The target is a PUA domain-containing protein from Nanoarchaeota.

Target sequence: MELSIVKGILNYQFGDNIGDKIIEKYKEKIKIEKSKKTGRIRRIYIDDKLFGTIEPTTGFIILTFYGGLIVKELLKFPKYRIVVKDEAVKFIKEGKSVFNKFVDNLDENILPKDIVLIVDKNDNLLAIGESLLSGKEIKDFKIGVAAKVKNV

Starting minibinder sequence: SDEEEDEEFMREFERELDEALREVESDDERRKRAFKRLFMRLYRLLLEAKKRSEKEAERVVDKMFKVLQRKYGDPEYKAAPFRLYGVIGKL

Folding the sequences together gives this model.
Amino acid sequence: MELSIVKGILNYQFGDNIGDKIIEKYKEKIKIEKSKKTGRIRRIYIDDKLFGTIEPTTGFIILTFYGGLIVKELLKFPKYRIVVKDEAVKFIKEGKSVFNKFVDNLDENILPKDIVLIVDKNDNLLAIGESLLSGKEIKDFKIGVAAKVKNV
Amino acid sequence: SDEEEDEEFMREFERELDEALREVESDDERRKRAFKRLFMRLYRLLLEAKKRSEKEAERVVDKMFKVLQRKYGDPEYKAAPFRLYGVIGKL
């Protein structure tokens, strides 16, 4: 039952049948850790590496960088991407926030609190982020913080 | 008893469902009430299916997510349904 829940969350969170694709590709390599205190799903491992964690108030999967590589491969560009300018790449790799002025391109359908893939101009993953603005707000606003970095 | 345990699970699910719906940014109270009735019914079906087999329970979970994607996949509802999976994951 835990695999069906994780599949459903991924399908809902990212679309594109991401959950179905991940379960099919990795199947028996997926391990799910439940909280001893609450019995709720907490951590998801693929090939013994941490794929992501369940955020307890939203139920979203907060991807690790490893989890982000897996999801990015299955998501058609520009879905869930924030593309940063070359001048910001080093700062993003250091875990610094993504300011609107450094955004080169993005998925306009991003909503606040979405888990996003922060990438360079060649779609190479730099970090996992949490959007602070909608994709439309990031596009329209000259000043602001587009996303904070969650994992590098 | 099984009936008492089921009603305790139903009450916990209802509390989480009510909290999730308070987070839905919409004035459409008829749609929120329809959501609640549907997911209360689906959760009861899940409790019954779990007693029969893990595979039947998995089919009900798959149906719950398909309904979310098809009928409630819009931005207003995006964050709220995920609270429900904490309760389902305890089964």

All structures and outcomes described here are computed predictions, and real binding may differ from them.

## Step 1: p.Tyr85Phe

For p.Tyr85Phe, the predicted change in binding is an increase. In helix 4 of the binder, Tyr85 rests against the target's Ile5 and Ile9. Phenylalanine keeps the ring but lacks the hydroxyl, and it stays against Ile9 while leaving Ile5. Binder Lys90 also gains contact with target Gly39. Isoleucine side chains offer a hydroxyl no hydrogen bond partner, so a fully nonpolar ring probably suits them better. This variant becomes the parent, the design on which the next substitution is made.

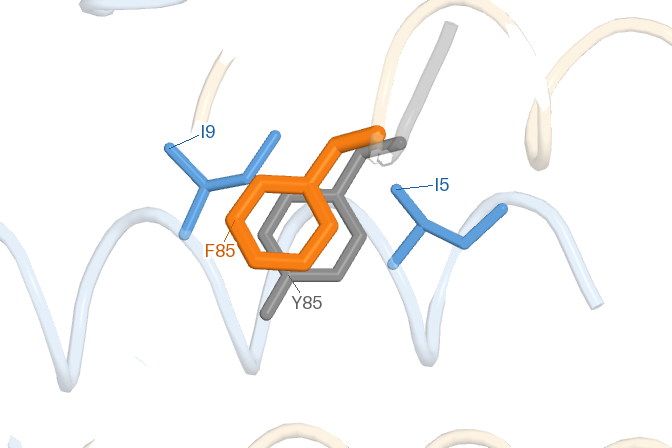
The p.Tyr85Phe site, with the old side chain in gray, the new one in orange, and target Ile5 and Ile9 in blue. Each close-up shows one of several predicted models, with close polar atoms joined by dashes; the text counts only contacts that most of the models share.

## Step 2: p.Phe82Asp

The expected consequence of p.Phe82Asp for complex formation is a large loss. Binder Phe82, in helix 4, lies among the target's Ile9, Tyr12, Gln13, Thr58, Gly59 and Phe60. With aspartate there, the binder cannot be placed reliably on the target, so its new contacts are unknown. A likely explanation is that a short, charged side chain gives up the ring's packing and is costly to withdraw from water. The parent keeps Phe82.

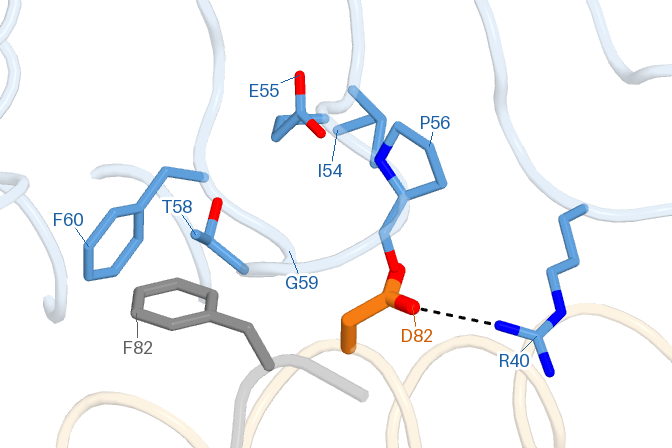
The p.Phe82Asp site, with target residues including Arg40, Thr58, Gly59 and Phe60.

## Step 3: p.Asp62Gln

In the prediction, p.Asp62Gln appears detrimental to binding. Asp62, in binder helix 3, forms a salt bridge with target Lys7. Glutamine can make hydrogen bonds, but it is longer and carries no charge to pair with the lysine. Loss of that attraction is a plausible cause, although the variant's position on the target is too uncertain to check. The substitution is discarded.

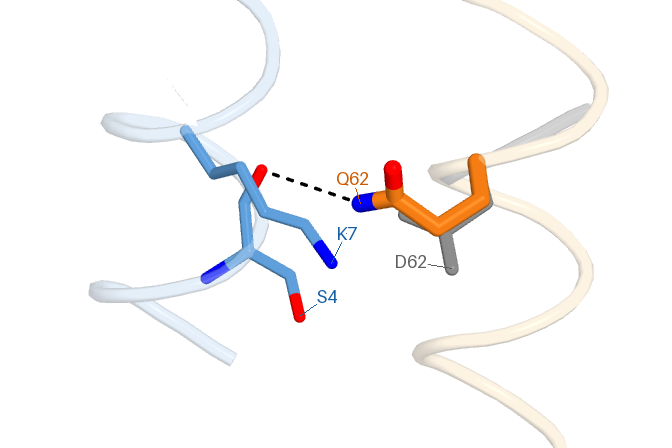
The p.Asp62Gln substitution beside target Ser4 and Lys7.

## Step 4: p.Phe65His

Bearing p.Phe65His, the binder is predicted to bind the target much less strongly. Phe65 projects from binder helix 3 onto the target's Ile5, Gly8 and Ile9. Because glycine has no side chain, a large ring can lie close to the target helix here. Histidine is also a ring, but its polar nitrogens may be poorly suited to this greasy surface. No dependable arrangement of the complex emerges, and Phe65 stays.

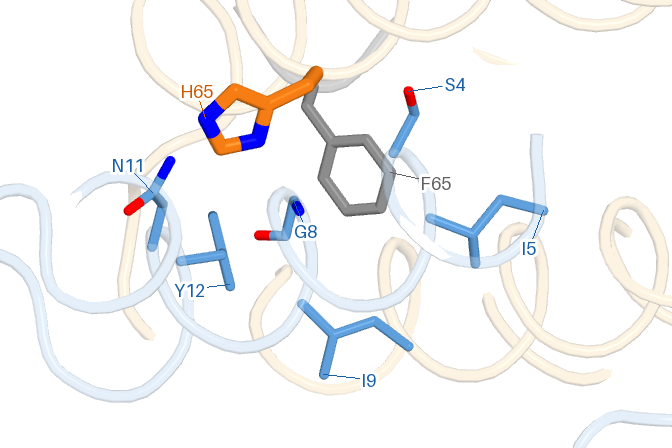
The p.Phe65His site, with target residues including Ile5, Gly8, Ile9 and Tyr12.

## Step 5: p.Phe65Arg

With p.Phe65Arg, computed binding shows a large decrease. The binder ring that covers target Ile5, Gly8 and Ile9 gives way to a long, flexible, positively charged side chain. Again the complex is too uncertain for new contacts to be read. Together with histidine, arginine suggests that this patch tolerates polarity badly. The parent is unchanged.

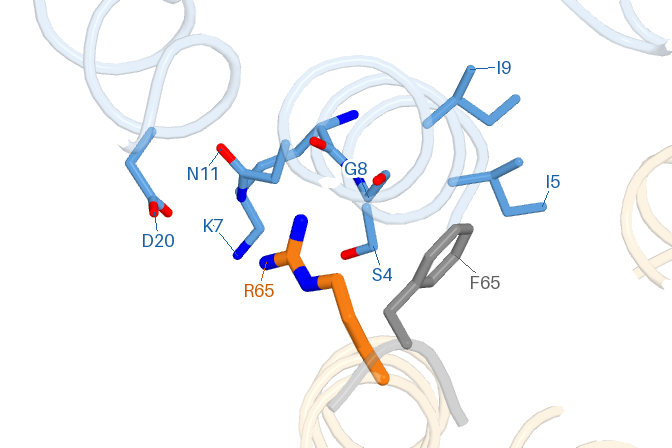
The p.Phe65Arg variant laid onto the parent's pose, with target residues including Ile5, Lys7, Gly8 and Ile9.

## Step 6: p.Phe65Met

The p.Phe65Met substitution brings a predicted loss in complex formation. Binder Met65 still touches target Ile5 and Gly8 but does not reach Ile9. Elsewhere, binder Glu16 loses its salt bridge to target Arg40, and binder Lys90 and Leu91 separate from target Gly39 and Met1, respectively. Methionine costs less than histidine or arginine, which suggests that nonpolar character meets part of the need and a broad ring supplies the rest. Phenylalanine is retained.

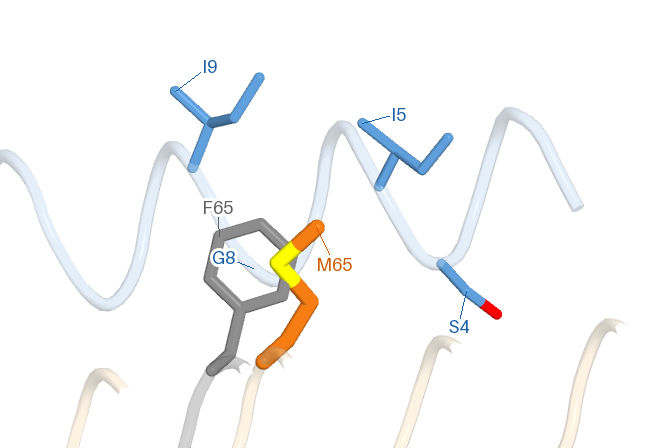
The p.Phe65Met substitution with target Ser4, Ile5, Gly8 and Ile9.

## Step 7: p.Phe82Ile

As modelled, p.Phe82Ile appears highly beneficial to binding. Binder Ile82 keeps the contacts with target Tyr12, Gln13, Gly59 and Phe60, while giving up those with Ile9 and Thr58. The contacts of binder helix 3 change too: Asp62 gains a hydrogen bond to target Ser4, Phe65 trades target Ile9 for Tyr12, and the backbone of Leu68 forms a hydrogen bond with that same tyrosine.

A smaller side chain that remains hydrophobic may let the neighbouring helix settle more favorably, so a residue can lose contacts while the design improves. The new parent carries p.Tyr85Phe + p.Phe82Ile.

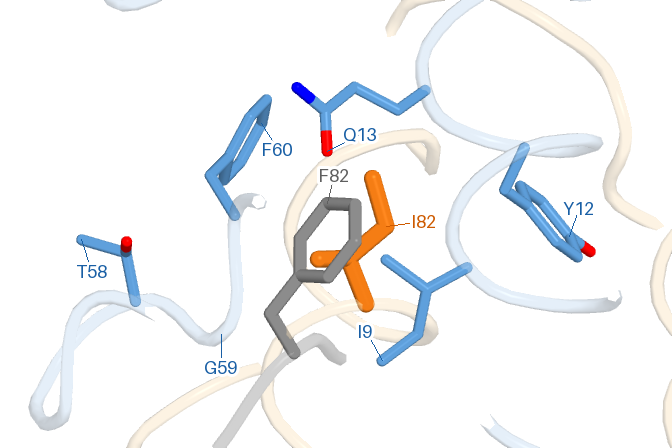
The p.Phe82Ile substitution among target Ile9, Tyr12, Gln13, Thr58, Gly59 and Phe60.

## Step 8: p.Asp62Ser

With p.Asp62Ser, the binder is expected to hold the target far less strongly. In the parent, Asp62 engages both target Ser4 and Lys7, whereas the short, neutral serine makes no lasting contact. Binder Val61 also leaves target Ile5, and binder Phe65 and Leu68 lose their newly formed links to target Tyr12. Gains elsewhere, including a salt bridge from binder Glu12 to target Arg40, evidently do not compensate. Since glutamine also fared poorly, the negative charge probably matters. Asp62 stays.

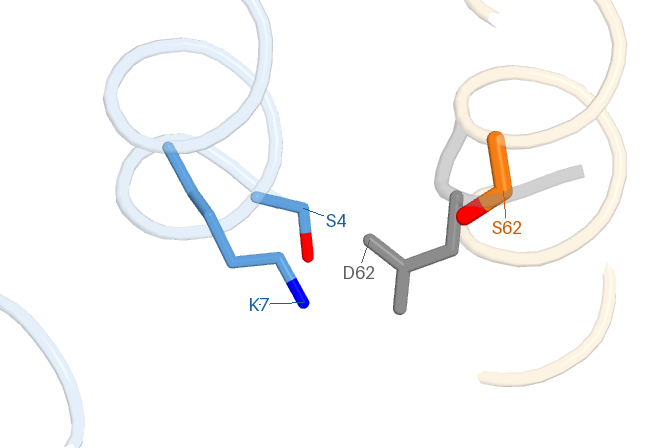
The p.Asp62Ser site with target Ser4 and Lys7.

## Step 9: p.Lys78Arg

The predicted effect of p.Lys78Arg on binding is a decrease. Lys78, in binder helix 4, forms a salt bridge with target Asp114 and hydrogen bonds with target Tyr80 and the Gln13 backbone. Arginine preserves these bonds, adds one to the target's Tyr12 backbone, and touches its Phe60 and Leu111.

However, the helix 3 contacts gained in step 7 disappear: binder Asp62 with target Ser4, and binder Phe65 and the Leu68 backbone with target Tyr12. The bulkier arginine may win local contacts at the expense of the overall fit. The parent keeps lysine.

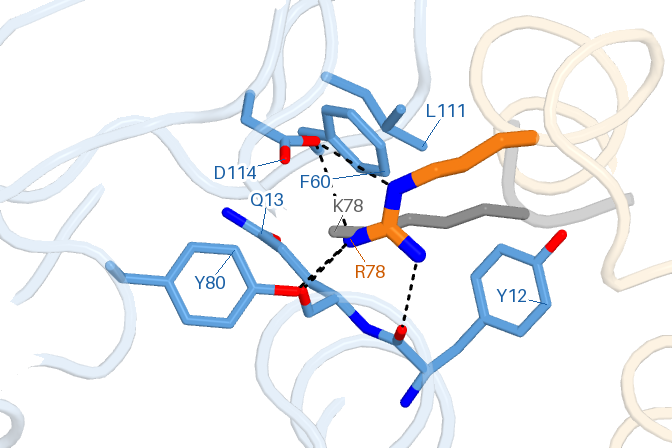
The p.Lys78Arg substitution with target Tyr12, Gln13, Phe60, Tyr80, Leu111 and Asp114.

## Step 10: p.Ile88His

By computation, p.Ile88His appears severely detrimental to binding. Ile88, near the end of binder helix 4, makes a hydrophobic contact with target Ile5. The histidine variant yields no trustworthy placement on the target. As at binder position 65, a polar ring seems a poor partner for this isoleucine, and the substitution is not carried forward.

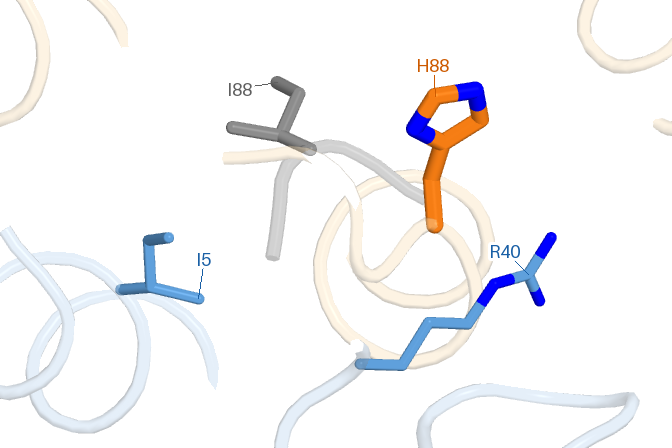
The p.Ile88His variant superimposed on the parent's pose, with target Ile5 and Arg40.

## Step 11: p.Tyr72His

A binder carrying p.Tyr72His is predicted to bind much more weakly. Tyr72, in binder helix 3, hydrogen bonds through its backbone to target Tyr12. Histidine instead bonds to the backbone of Tyr12 and leans against that residue. Binder Phe65 and Ile82 pick up target Ile9, but the helix 3 contacts from step 7 are lost. The new local bond may come with a less favorable seating of the helix. Tyr72 is kept.

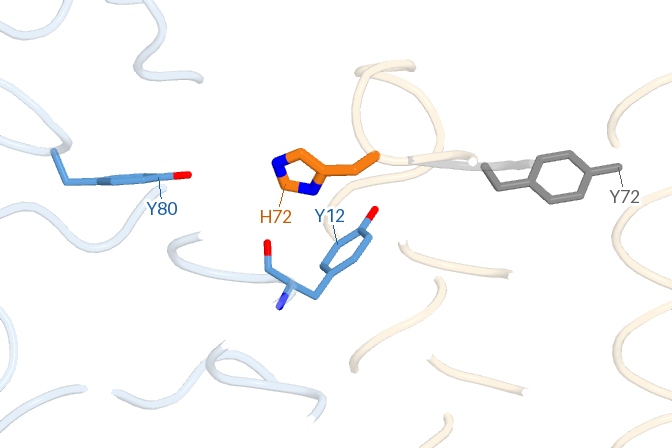
The p.Tyr72His site, with the parent binder laid onto the new pose, and target Tyr12 and Tyr80.

## Step 12: p.Gly73Tyr

For complex formation, the modelled result of p.Gly73Tyr is a large loss. Gly73 in binder helix 3 only grazes target Tyr12, while the new tyrosine sits against it. Binder Glu12 gains a salt bridge to target Arg40, and binder Glu54 meets target Met1, yet the helix 3 contacts from step 7 vanish again. Making room for a large ring plausibly disturbs the fit around Tyr12. The parent retains glycine.

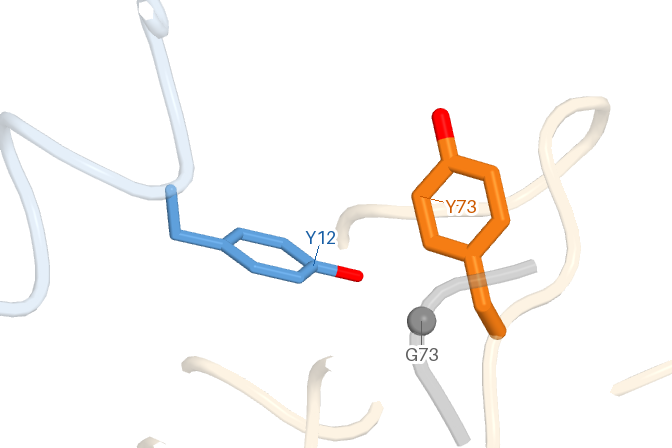
The p.Gly73Tyr site and target Tyr12, with the parent binder overlaid on the new pose.

## Step 13: p.Gly89Asn

For p.Gly89Asn, predicted binding falls steeply. Gly89, late in binder helix 4, uses its backbone to hydrogen bond with target Lys34. Asparagine loses this bond and instead touches the target's Ile5, Arg40 and Ile41. New hydrogen bonds form elsewhere with target Asn11 and Tyr12, but the step 7 contacts are lost. Having no side chain may be what lets the binder backbone approach Lys34, and Gly89 remains in the parent.

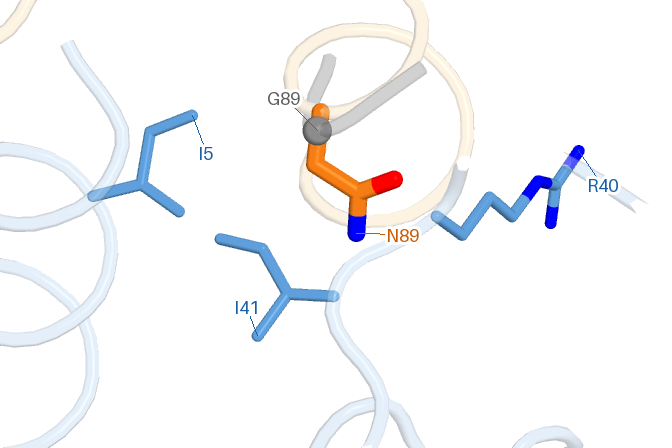
The p.Gly89Asn substitution with target Ile5, Arg40 and Ile41.

## Step 14: p.Tyr72Val

The p.Tyr72Val substitution is expected to cause a large loss in complex formation. The backbone hydrogen bond from binder position 72 to target Tyr12 disappears, valine finds no stable partner on the target, and the step 7 contacts are lost as well. Valine's branched side chain is relatively unfavorable in helices, but histidine also did badly here. A reason that fits both is that the full tyrosine helps hold this end of helix 3 in place. The parent stands.

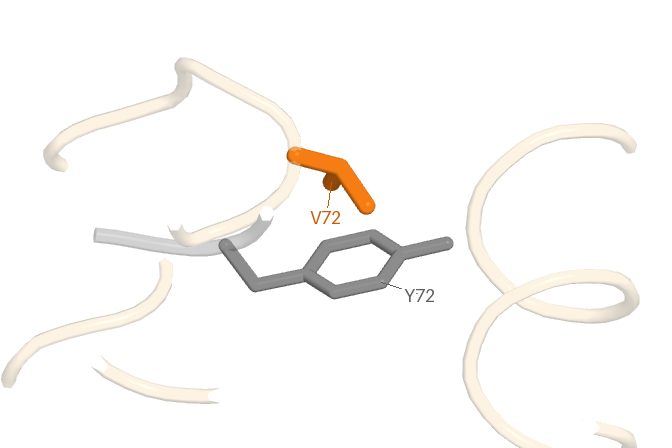
The p.Tyr72Val site, with the parent binder laid onto the new pose and no target residue near enough to be drawn.

## Step 15: p.Gln69Trp

In the modelled complex, p.Gln69Trp appears strongly detrimental to binding. Gln69, in binder helix 3, lies against target Tyr12 and hydrogen bonds to it through its own backbone. Tryptophan keeps the packing but loses the bond. The backbones of binder Tyr77 and Lys78 now bond to that tyrosine, while the step 7 contacts disappear. As with p.Gly73Tyr, extra bulk here seems to rearrange the interface unfavorably. Gln69 is retained.

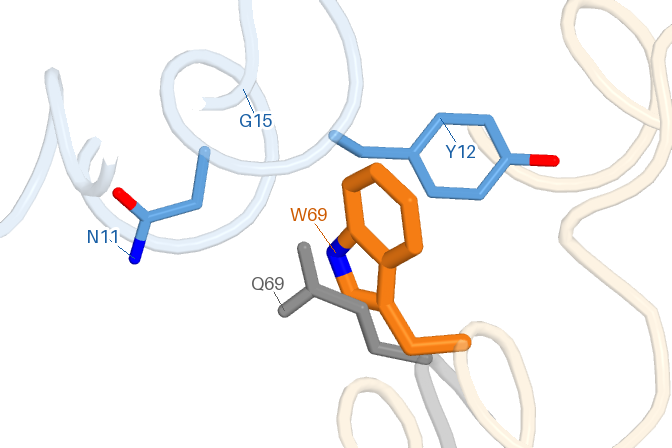
The p.Gln69Trp substitution with target Asn11, Tyr12 and Gly15.

## Step 16: p.Pro81Leu

Bearing p.Pro81Leu, the binder is predicted to bind the target much more strongly. At this position in binder helix 4, both proline and leucine contact target Tyr12. The backbone of binder Phe65 gains a hydrogen bond to that tyrosine, while binder Leu68 and Tyr72 lose theirs and Leu68 no longer rests against it.

The contacts alone do not explain so large a gain. Leucine may fit the tyrosine ring better, and it restores the backbone NH that proline lacks, which could steady the helix. The result also shows that the Leu68 bond from step 7 is dispensable. The substitution is kept.

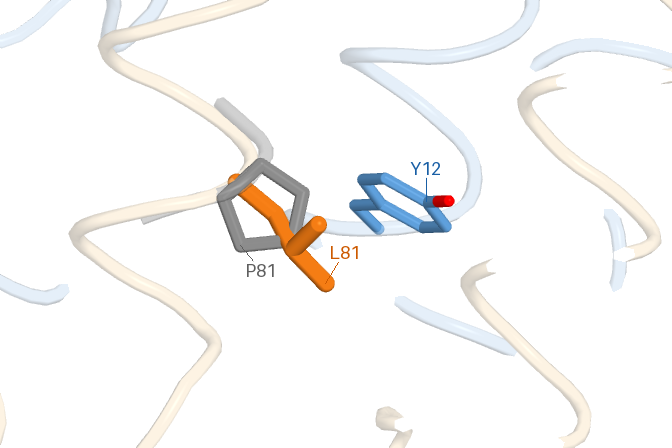
The p.Pro81Leu substitution beside target Tyr12.

## The resulting design

The best design overall carries p.Tyr85Phe + p.Phe82Ile + p.Pro81Leu, all in helix 4. Its predicted binding is far better than that of the starting design, and its interface is modelled with confidence.

Final sequence: SDEEEDEEFMREFERELDEALREVESDDERRKRAFKRLFMRLYRLLLEAKKRSEKEAERVVDKMFKVLQRKYGDPEYKAALIRLFGVIGKL

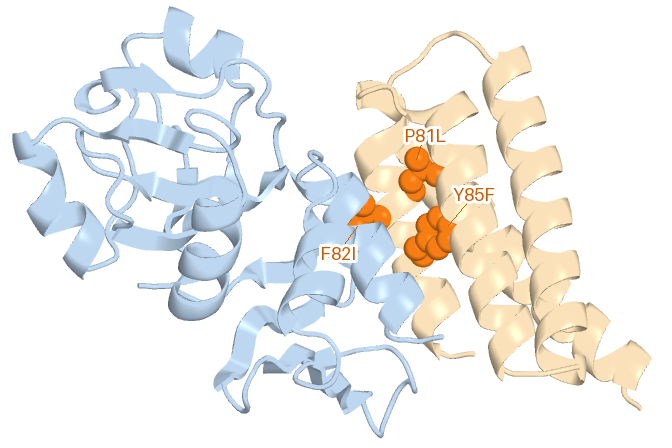
The whole final complex, with the target in pale blue, the binder in pale orange, and the side chains that differ from the start as orange spheres.

## What the predictions favor

The predictions favor a nonpolar binder face against the target helix bearing Ile5, Gly8, Ile9 and Tyr12. On the binder, this means phenylalanine at positions 65 and 85, leucine at 81, and isoleucine at 82 and 88, supported by Val61. The preferred size depends on the site: phenylalanine beats methionine at 65 but yields to isoleucine at 82.

Around this face, they favor specific polar partners. Binder Asp62 pairs with target Ser4 and Lys7, and binder Lys78 with target Gln13, Tyr80 and Asp114. Binder Gly89 offers its backbone to target Lys34.

The changes to avoid in the binder are polar or charged residues at 65, 82 and 88, loss of the charge at 62, arginine at 78, added bulk at 69, 73 and 89, and smaller replacements for Tyr72. Several of these add local contacts and still lower predicted binding, so each substitution is best judged by the fit of the whole interface, especially around target Tyr12.